# Substitutions in a nanobody designed against a DNA transformation protein

The target is a DNA transformation protein from Alphaproteobacteria: MSISDADIAFAKELFAPLGGVTHRKMFGGICLYRDGDIFALVSSEGQIYLKALGNVASTMADDGSSQFHNMPYWSLPDSALDDPEAACDLARISMASLS

Our starting nanobody, numbered sequentially along its chain, is: QVQLQESGGGLVQAGGSLRLSCAASGNTSSIGIMGWYRQAPGKERELVASITRSGFAVYADSVKGRFTISRDNAKNTVYLQMNSLKPEDTAVYYCAALDRLSTGPFDIRRGEGLYWGQGTQVTVSS

Co-folded model of the target and the binder:
Amino acid sequence: MSISDADIAFAKELFAPLGGVTHRKMFGGICLYRDGDIFALVSSEGQIYLKALGNVASTMADDGSSQFHNMPYWSLPDSALDDPEAACDLARISMASLS
Amino acid sequence: QVQLQESGGGLVQAGGSLRLSCAASGNTSSIGIMGWYRQAPGKERELVASITRSGFAVYADSVKGRFTISRDNAKNTVYLQMNSLKPEDTAVYYCAALDRLSTGPFDIRRGEGLYWGQGTQVTVSS
């Protein structure tokens, strides 16, 4: 099953405040980039995951986020889905864990 | 513009505690992430802890379990409770904040693109 255009639009609008957000379709879902660096993915079912490592990943897991297929992507909390400021702040923190 | 003012630093014996505060003033409505950084003599500035407006907090490995970051959004103030202090914690501690409306480069880990306070000295004696 492929990600819907509505799910793509939702995810791009949610993270638009970051600036410089682009996407690529990847077999069934999308990957999201900021200024050319991948920071998130959206599954074919529309679930949003943030790329995170280290203490950010462990904190997200402790707070109840699910991991995508043993990859370094952790589900965005449901509370952030209608709060672009919270979603973008969490994305900024998770991107910082990758450098 | 945003101004950040730290307070609460000082001299403390190893094993002791201090609480740092940082108040933001000016155009604070767009401040999202706030954090604490430190710089010991001869070392690069390092991230100690950061916190979002919603309260998601992350810590450096060296302070996890001993330091707690918190914030009061109504007062635009961030706090760092420092317990079980060690001589290695001796540094100038800087408050920093990220403006959500900035579209320029930023790097929270390295502190690029942030507003900065003047710093407060923390000295931990053995």

Every structure and binding outcome here is predicted by computation, and none is measured.

## Leu98Phe and Arg109Lys

We begin in CDR3, with Leu98Phe and Arg109Lys. Per the model, binding moves upward from the starting design. Leu98 only grazes the target's Arg92, whereas the broader phenylalanine rests against it, plausibly because aromatic rings pair well with arginine. Arg109 leans on target Ser99, and the lysine hydrogen-bonds to that residue's backbone. We cannot divide the credit. This variant becomes the parent, the design we build on and compare against.

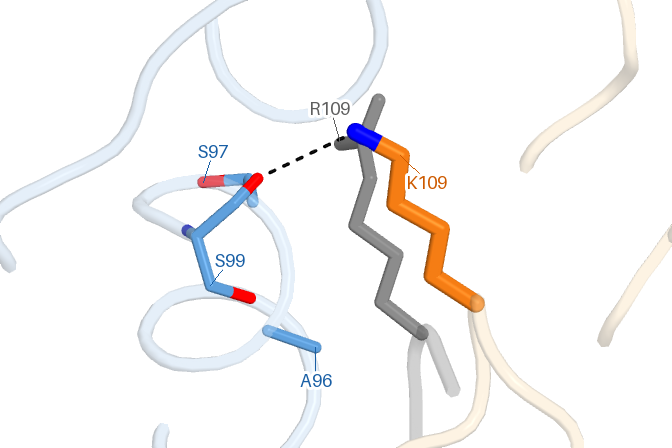
Arg109Lys beside target Ala96, Ser97 and Ser99, with the old side chain gray, the new one orange and the target's residues blue. Dashes in these pictures mark polar contacts in a single prediction; the text follows the consensus of the predictions, so the two can differ.

## Leu101Tyr and Lys109Leu

With Leu101Tyr and Lys109Leu, both in CDR3, the nanobody may well bind far less avidly, the model says. No reliable pose emerges, so we have only the old contacts to consider. Leu101 has no steady partner, while Lys109 bonds to the backbone of target Ser99, something a leucine side chain cannot do. That loss may contribute. We keep the parent.

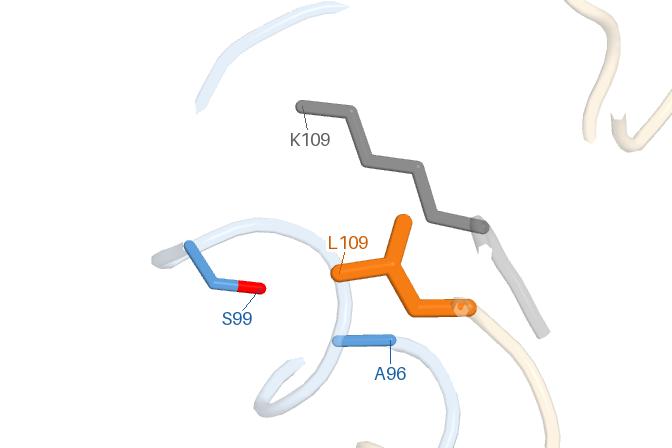
Lys109Leu beside target Ala96 and Ser99.

## Phe56Leu and Phe98Leu

The variant with Phe56Leu and Phe98Leu is predicted to lose much of its affinity, and the model cannot place it with confidence. In the parent, Phe56 of CDR2 lies on a largely hydrophobic helical patch, the target's Val56, Thr59, Met60 and Leu90, while Phe98 meets target Arg92. Shrinking both rings to leucine probably removes too much packing, and neither substitution stays.

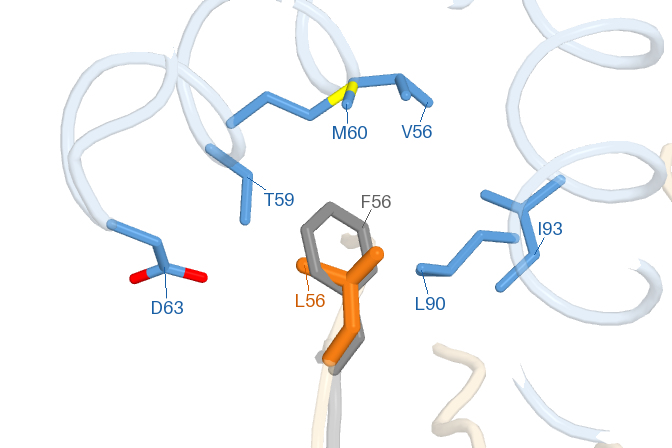
Phe56Leu among target Val56, Thr59, Met60 and Leu90.

## Arg100Ser and Thr103Arg

After Arg100Ser and Thr103Arg in CDR3, modelled binding moves neither up nor down to speak of. Arg100 forms salt bridges with target Glu85 and Asp89, but also sits near the positive Arg92. Serine still touches Glu85, hydrogen-bonds to Asp89 and makes a backbone hydrogen bond with Arg92, while the binder's Arg53, in CDR2, takes over the bridge to Glu85. These exchanges may cancel. Position 103 finds no steady partner either way, and the parent stands.

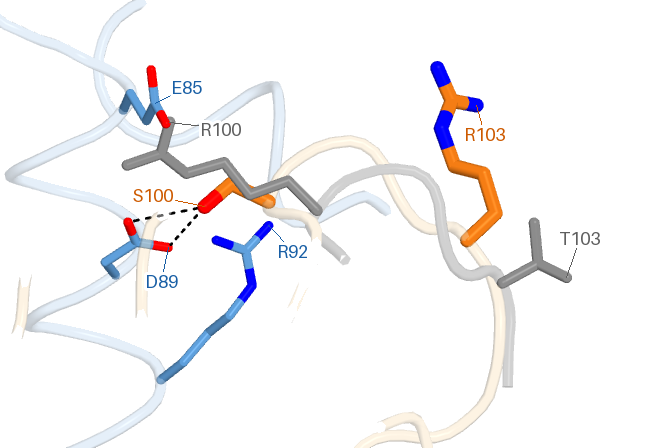
Arg100Ser and Thr103Arg, with target Glu85, Asp89 and Arg92.

## Gly32Ser and Arg100Ser

Now pair Arg100Ser with Gly32Ser in CDR1. By prediction, this nanobody may well bind more avidly. Gly32 hardly reaches target Asp89, but serine brings a hydroxyl and forms a hydrogen bond there. Ser100 only brushes target Arg92, and the binder's Arg53 again bridges to target Glu85. Since the previous pairing is neutral, Ser32 is the likelier contributor, though we never see it alone. Both substitutions enter the parent.

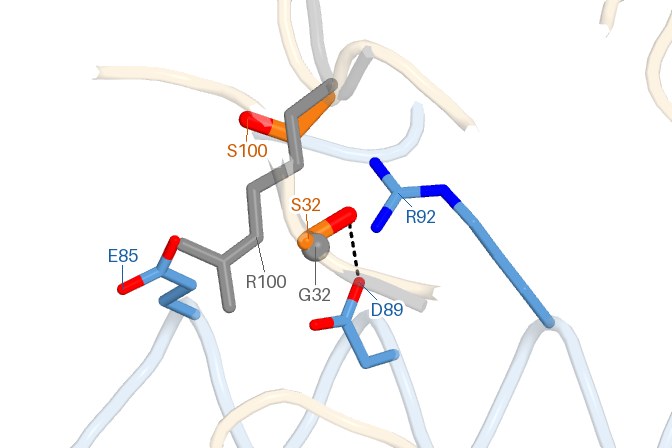
Arg100Ser and Gly32Ser, with target Glu85, Asp89 and Arg92.

## Ser54Lys and Phe98Ile

The Ser54Lys and Phe98Ile variant is expected to lose a great deal of affinity. In CDR2, Ser54 scarcely meets target Ala86, while lysine packs there and adds a salt bridge to target Asp83. Isoleucine at 98, however, nearly loses touch with target Arg92. The missing ring may outweigh the gains, or the lysine may carry a cost of its own. We take neither forward.

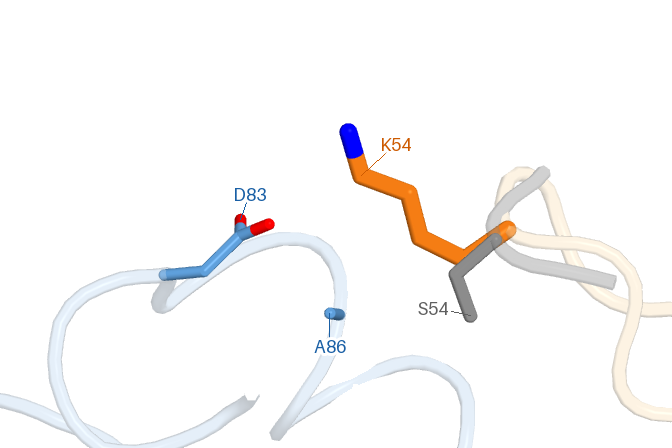
Ser54Lys beside target Asp83 and Ala86.

## Thr103Arg and Phe106Tyr

Per the model, binding after Thr103Arg and Phe106Tyr in CDR3 stays about level with the parent. Position 103, previously without a partner, reaches target Gly19, and either ring at 106 lies against target Arg92. Elsewhere, target Asp89 trades its hydrogen bond with the binder's Ser32 for a salt bridge with the binder's Arg53, which also nears the like charge of target Arg92. The changes seem to balance, and the parent stays.

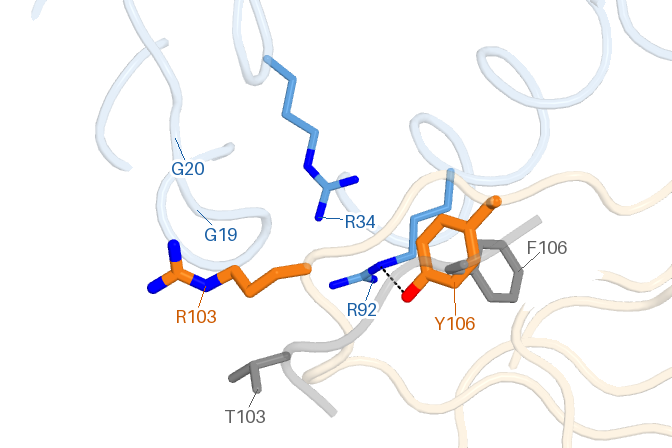
Phe106Tyr and Thr103Arg, with target Gly19, Gly20, Arg34 and Arg92.

## Asp107Trp and Arg110Leu

With Asp107Trp and Arg110Leu, the model suggests, the nanobody may well bind less avidly. Both original CDR3 residues only skim the target, near its Ser99. Tryptophan finds target Met95, and leucine finds nothing steady. Meanwhile the binder's Ser32 and Lys109 lose their hydrogen bonds, so the new hydrophobic contact may come at the expense of the surrounding fit. We drop both.

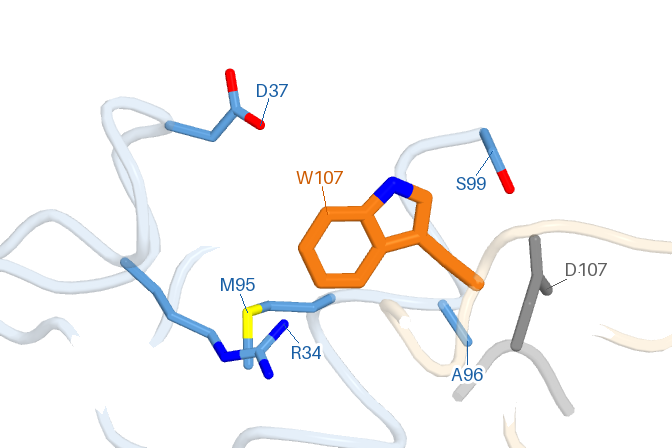
Asp107Trp near target Met95, Ala96 and Ser99.

## Phe98Leu and Ser100Asn

The variant carrying Phe98Leu and Ser100Asn is computed to lose affinity sharply, and it yields no trustworthy complex. In the parent, Ser100 makes only glancing contact with target Arg92, whereas Phe98 sits against it. Losing the ring is again a reasonable suspect, although we cannot clear the larger asparagine. The parent is unchanged.

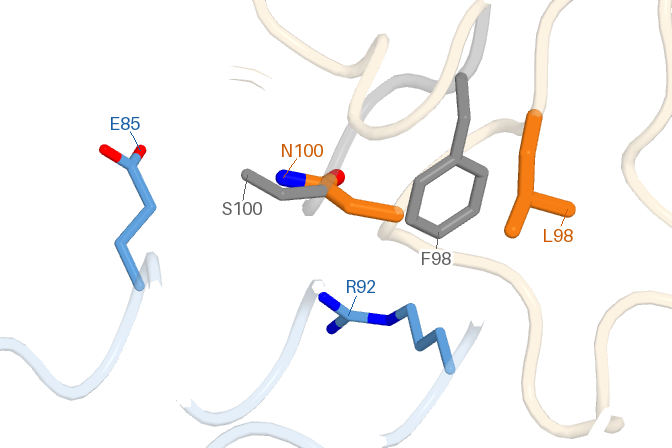
Phe98Leu and Ser100Asn, with target Glu85 and Arg92.

## Phe106Tyr and Ile108Leu

After Phe106Tyr and Ile108Leu in CDR3, predicted binding moves upward. Tyrosine keeps the ring contact with target Arg92. Ile108 lies on target Ile93, but leucine, which branches farther from the backbone, settles on Arg92, joining the binder's Phe98 and Tyr106. Tyr106 brings no gain in its earlier pairing, so the leucine, or this combination, probably matters. Both join the parent.

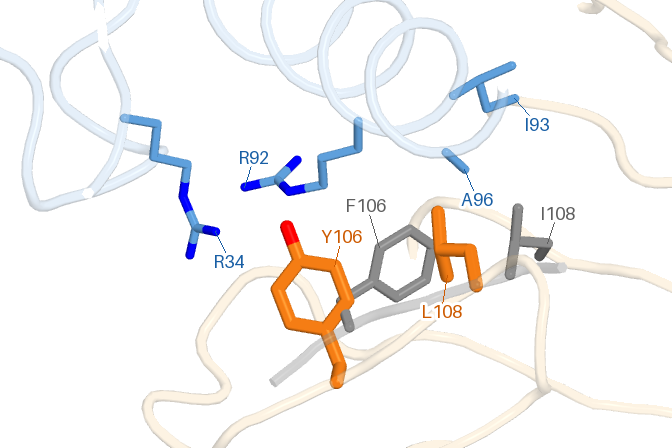
Ile108Leu and Phe106Tyr, with target Arg34, Arg92, Ile93 and Ala96.

## Val58Ser and Lys109Tyr

With Val58Ser and Lys109Tyr, the modelled nanobody may well hold the target less avidly. Val58 in CDR2 fits against target Asn55 and Val56, and the small, polar serine gives up most of that contact. Tyrosine at 109 lies along target Ala96 and Ser99 but lacks lysine's hydrogen bond to the backbone. Either loss could account for the decline, and we keep the parent.

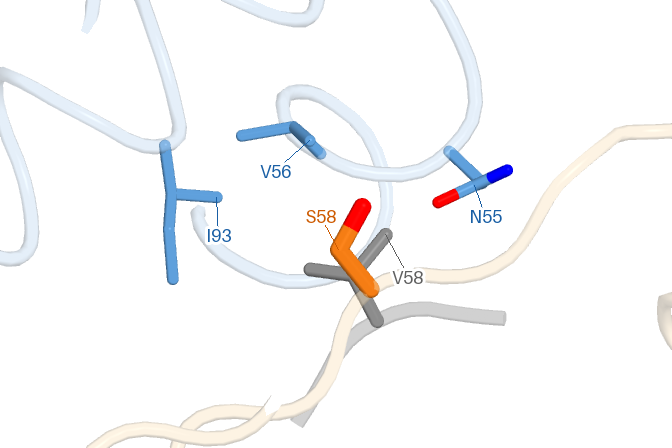
Val58Ser beside target Asn55, Val56 and Ile93.

## Ser32Tyr and Val58Lys

The Ser32Tyr and Val58Lys variant is predicted to suffer a large loss of affinity. Without a dependable pose, we can only infer why. Tyrosine may be too bulky where Ser32 bonds to target Asp89, and lysine brings length and charge where Val58 nestles against target Asn55 and Val56. Neither is retained.

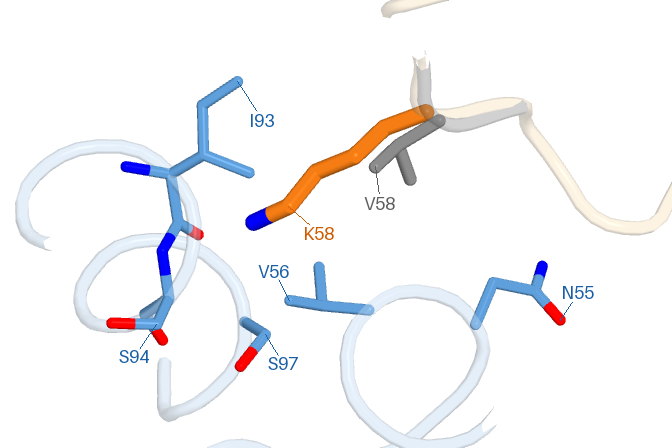
Val58Lys laid onto the parent's pose, near target Asn55, Val56 and Ile93.

## Ile33Tyr and Lys109Gln

Per the model, binding after Ile33Tyr and Lys109Gln moves steeply downward, with no convincing placement on the target. Ile33 in CDR1 sits against a helix, touching the target's Asp89, Arg92 and Ile93, and a tyrosine may crowd that spot. Replacing Lys109 also puts its bond to target Ser99 at risk. We stay with the parent.

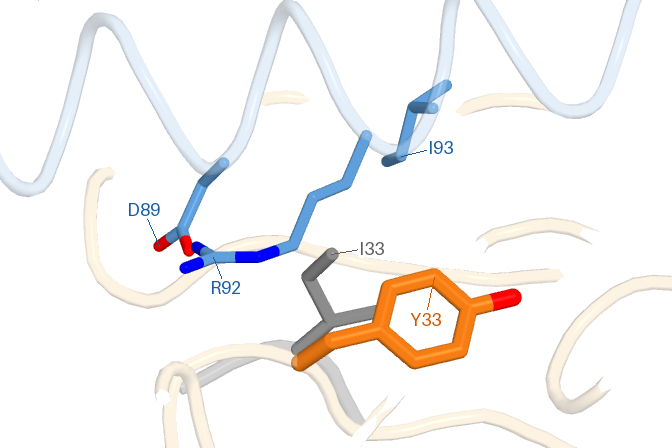
Ile33Tyr laid onto the parent's pose, with target Asp89, Arg92 and Ile93.

## Ser54Ile and Lys109Gln

With Ser54Ile and Lys109Gln, the prediction is that the nanobody may well bind less avidly. Isoleucine makes fuller contact with target Ala86 than serine does. Glutamine rests on target Ala96 and Ser99 without lysine's hydrogen bond, and the binder's Val58 slips off target Asn55. We discard this variant too, but its milder decline hints that Tyr33 adds to the damage in the previous one.

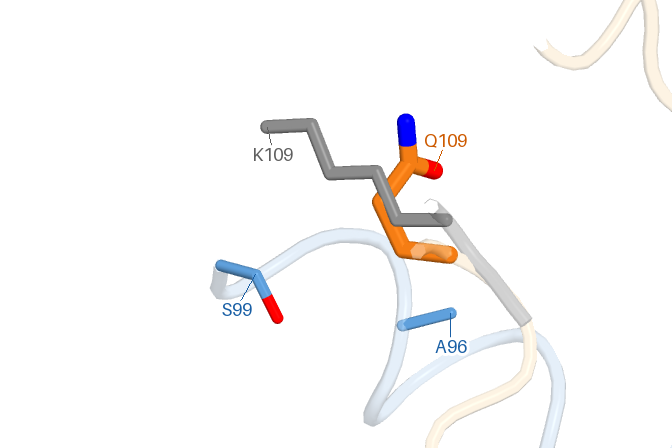
Lys109Gln beside target Ala96 and Ser99.

## Ser32Asn and Phe56Tyr

The Ser32Asn and Phe56Tyr variant is expected to lose affinity heavily. Asparagine fails to keep serine's hydrogen bond to target Asp89. Tyrosine gains one to target Asp63 and still touches Thr59 and Leu90, but leaves the target's Val56 and Met60, perhaps because its hydroxyl draws the ring aside. The binder's Arg53 and framework Asp61 also lose their polar links to target Glu85 and Asn55, respectively. The parent stands.

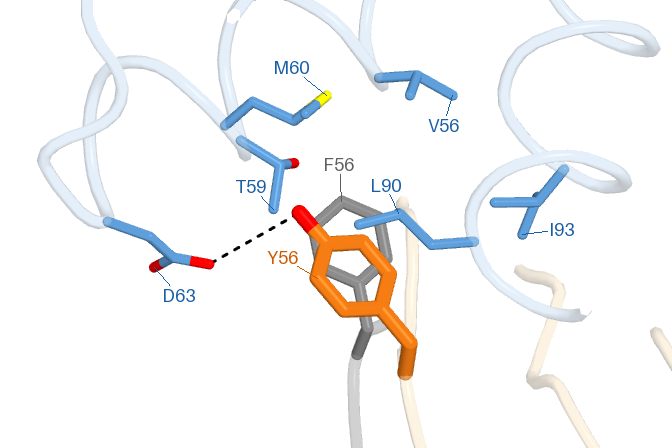
Phe56Tyr among target Val56, Thr59, Met60, Asp63 and Leu90.

## Ser32Gly and Lys109Val

After Ser32Gly and Lys109Val, computed binding moves downward. Glycine gives up the hydrogen bond to target Asp89, and the short valine touches target Ala96 instead of bonding to Ser99. The binder's Ser100 picks up hydrogen bonds with target Asp89 and Arg92, but these apparently do not compensate. We keep neither substitution.

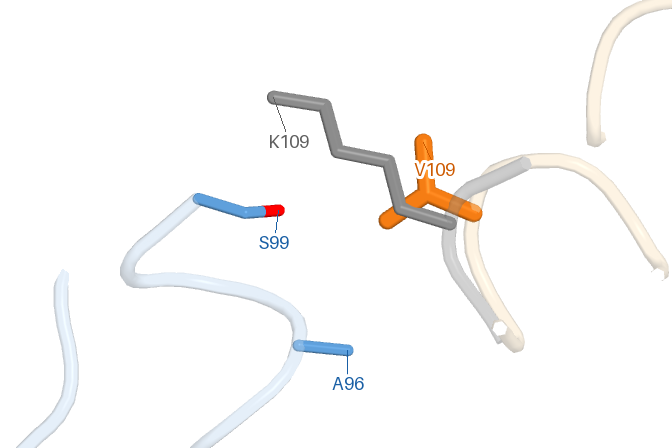
Lys109Val beside target Ala96 and Ser99.

## Phe98Leu and Tyr106Phe

With Phe98Leu and Tyr106Phe, the nanobody may well bind less avidly, according to the model. Both positions still pack against target Arg92, and Phe106 also reaches target Arg34, so the contacts do not readily explain the result. Leucine may simply be a poorer partner for arginine than an aromatic ring is. The parent remains.

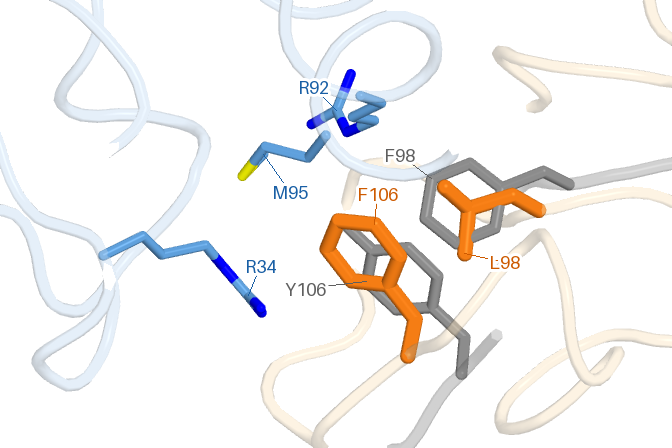
Tyr106Phe and Phe98Leu, with target Arg34, Arg92 and Met95.

## Gly32Ser, Leu98Phe, Arg100Ser, Phe106Tyr, Ile108Leu and Arg109Lys together

Our best design carries these six substitutions. Its interface is modelled with confidence, and its predicted binding is far better than that of the starting nanobody.

Here is its sequence: QVQLQESGGGLVQAGGSLRLSCAASGNTSSISIMGWYRQAPGKERELVASITRSGFAVYADSVKGRFTISRDNAKNTVYLQMNSLKPEDTAVYYCAAFDSLSTGPYDLKRGEGLYWGQGTQVTVSS

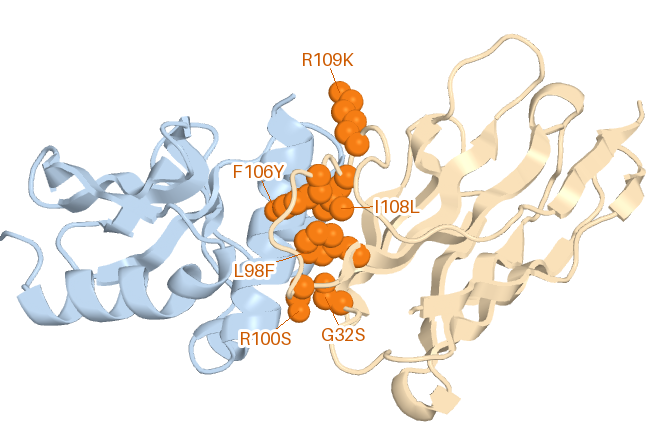
The whole final complex, with the target pale blue, the binder pale orange and the side chains that differ from the start as orange spheres.

So what does this target want? Around its Arg92, the predictions favor aromatic and aliphatic packing from the binder's Phe98, Tyr106 and Leu108. Position 106 seems to accept either ring, but every variant that gives up Phe98 fares worse. Along the same helix, they favor the binder's Ile33 and Thr52 against target Asp89 and Ile93, a small hydrogen-bonding serine at 32, and Arg53 paired with target Glu85, which leaves the arginine at binder position 100 dispensable.

They also favor the binder's Phe56 on the hydrophobic patch around target Met60 and Leu90, with the compact Val58 nearby. Target Asn55 takes hydrogen bonds from the binder's Asp61 and the backbone at Tyr59. At binder position 109 they prefer lysine, which bonds to the backbone of target Ser99.

Because the substitutions come in pairs, our cautions are inferences. The predictions argue against bulk at binder positions 32 and 33, leucine or tyrosine at 56, polarity or charge at 58, and aliphatic residues at 98. They also discourage buying a new contact at the edge of the interface at the cost of these established ones.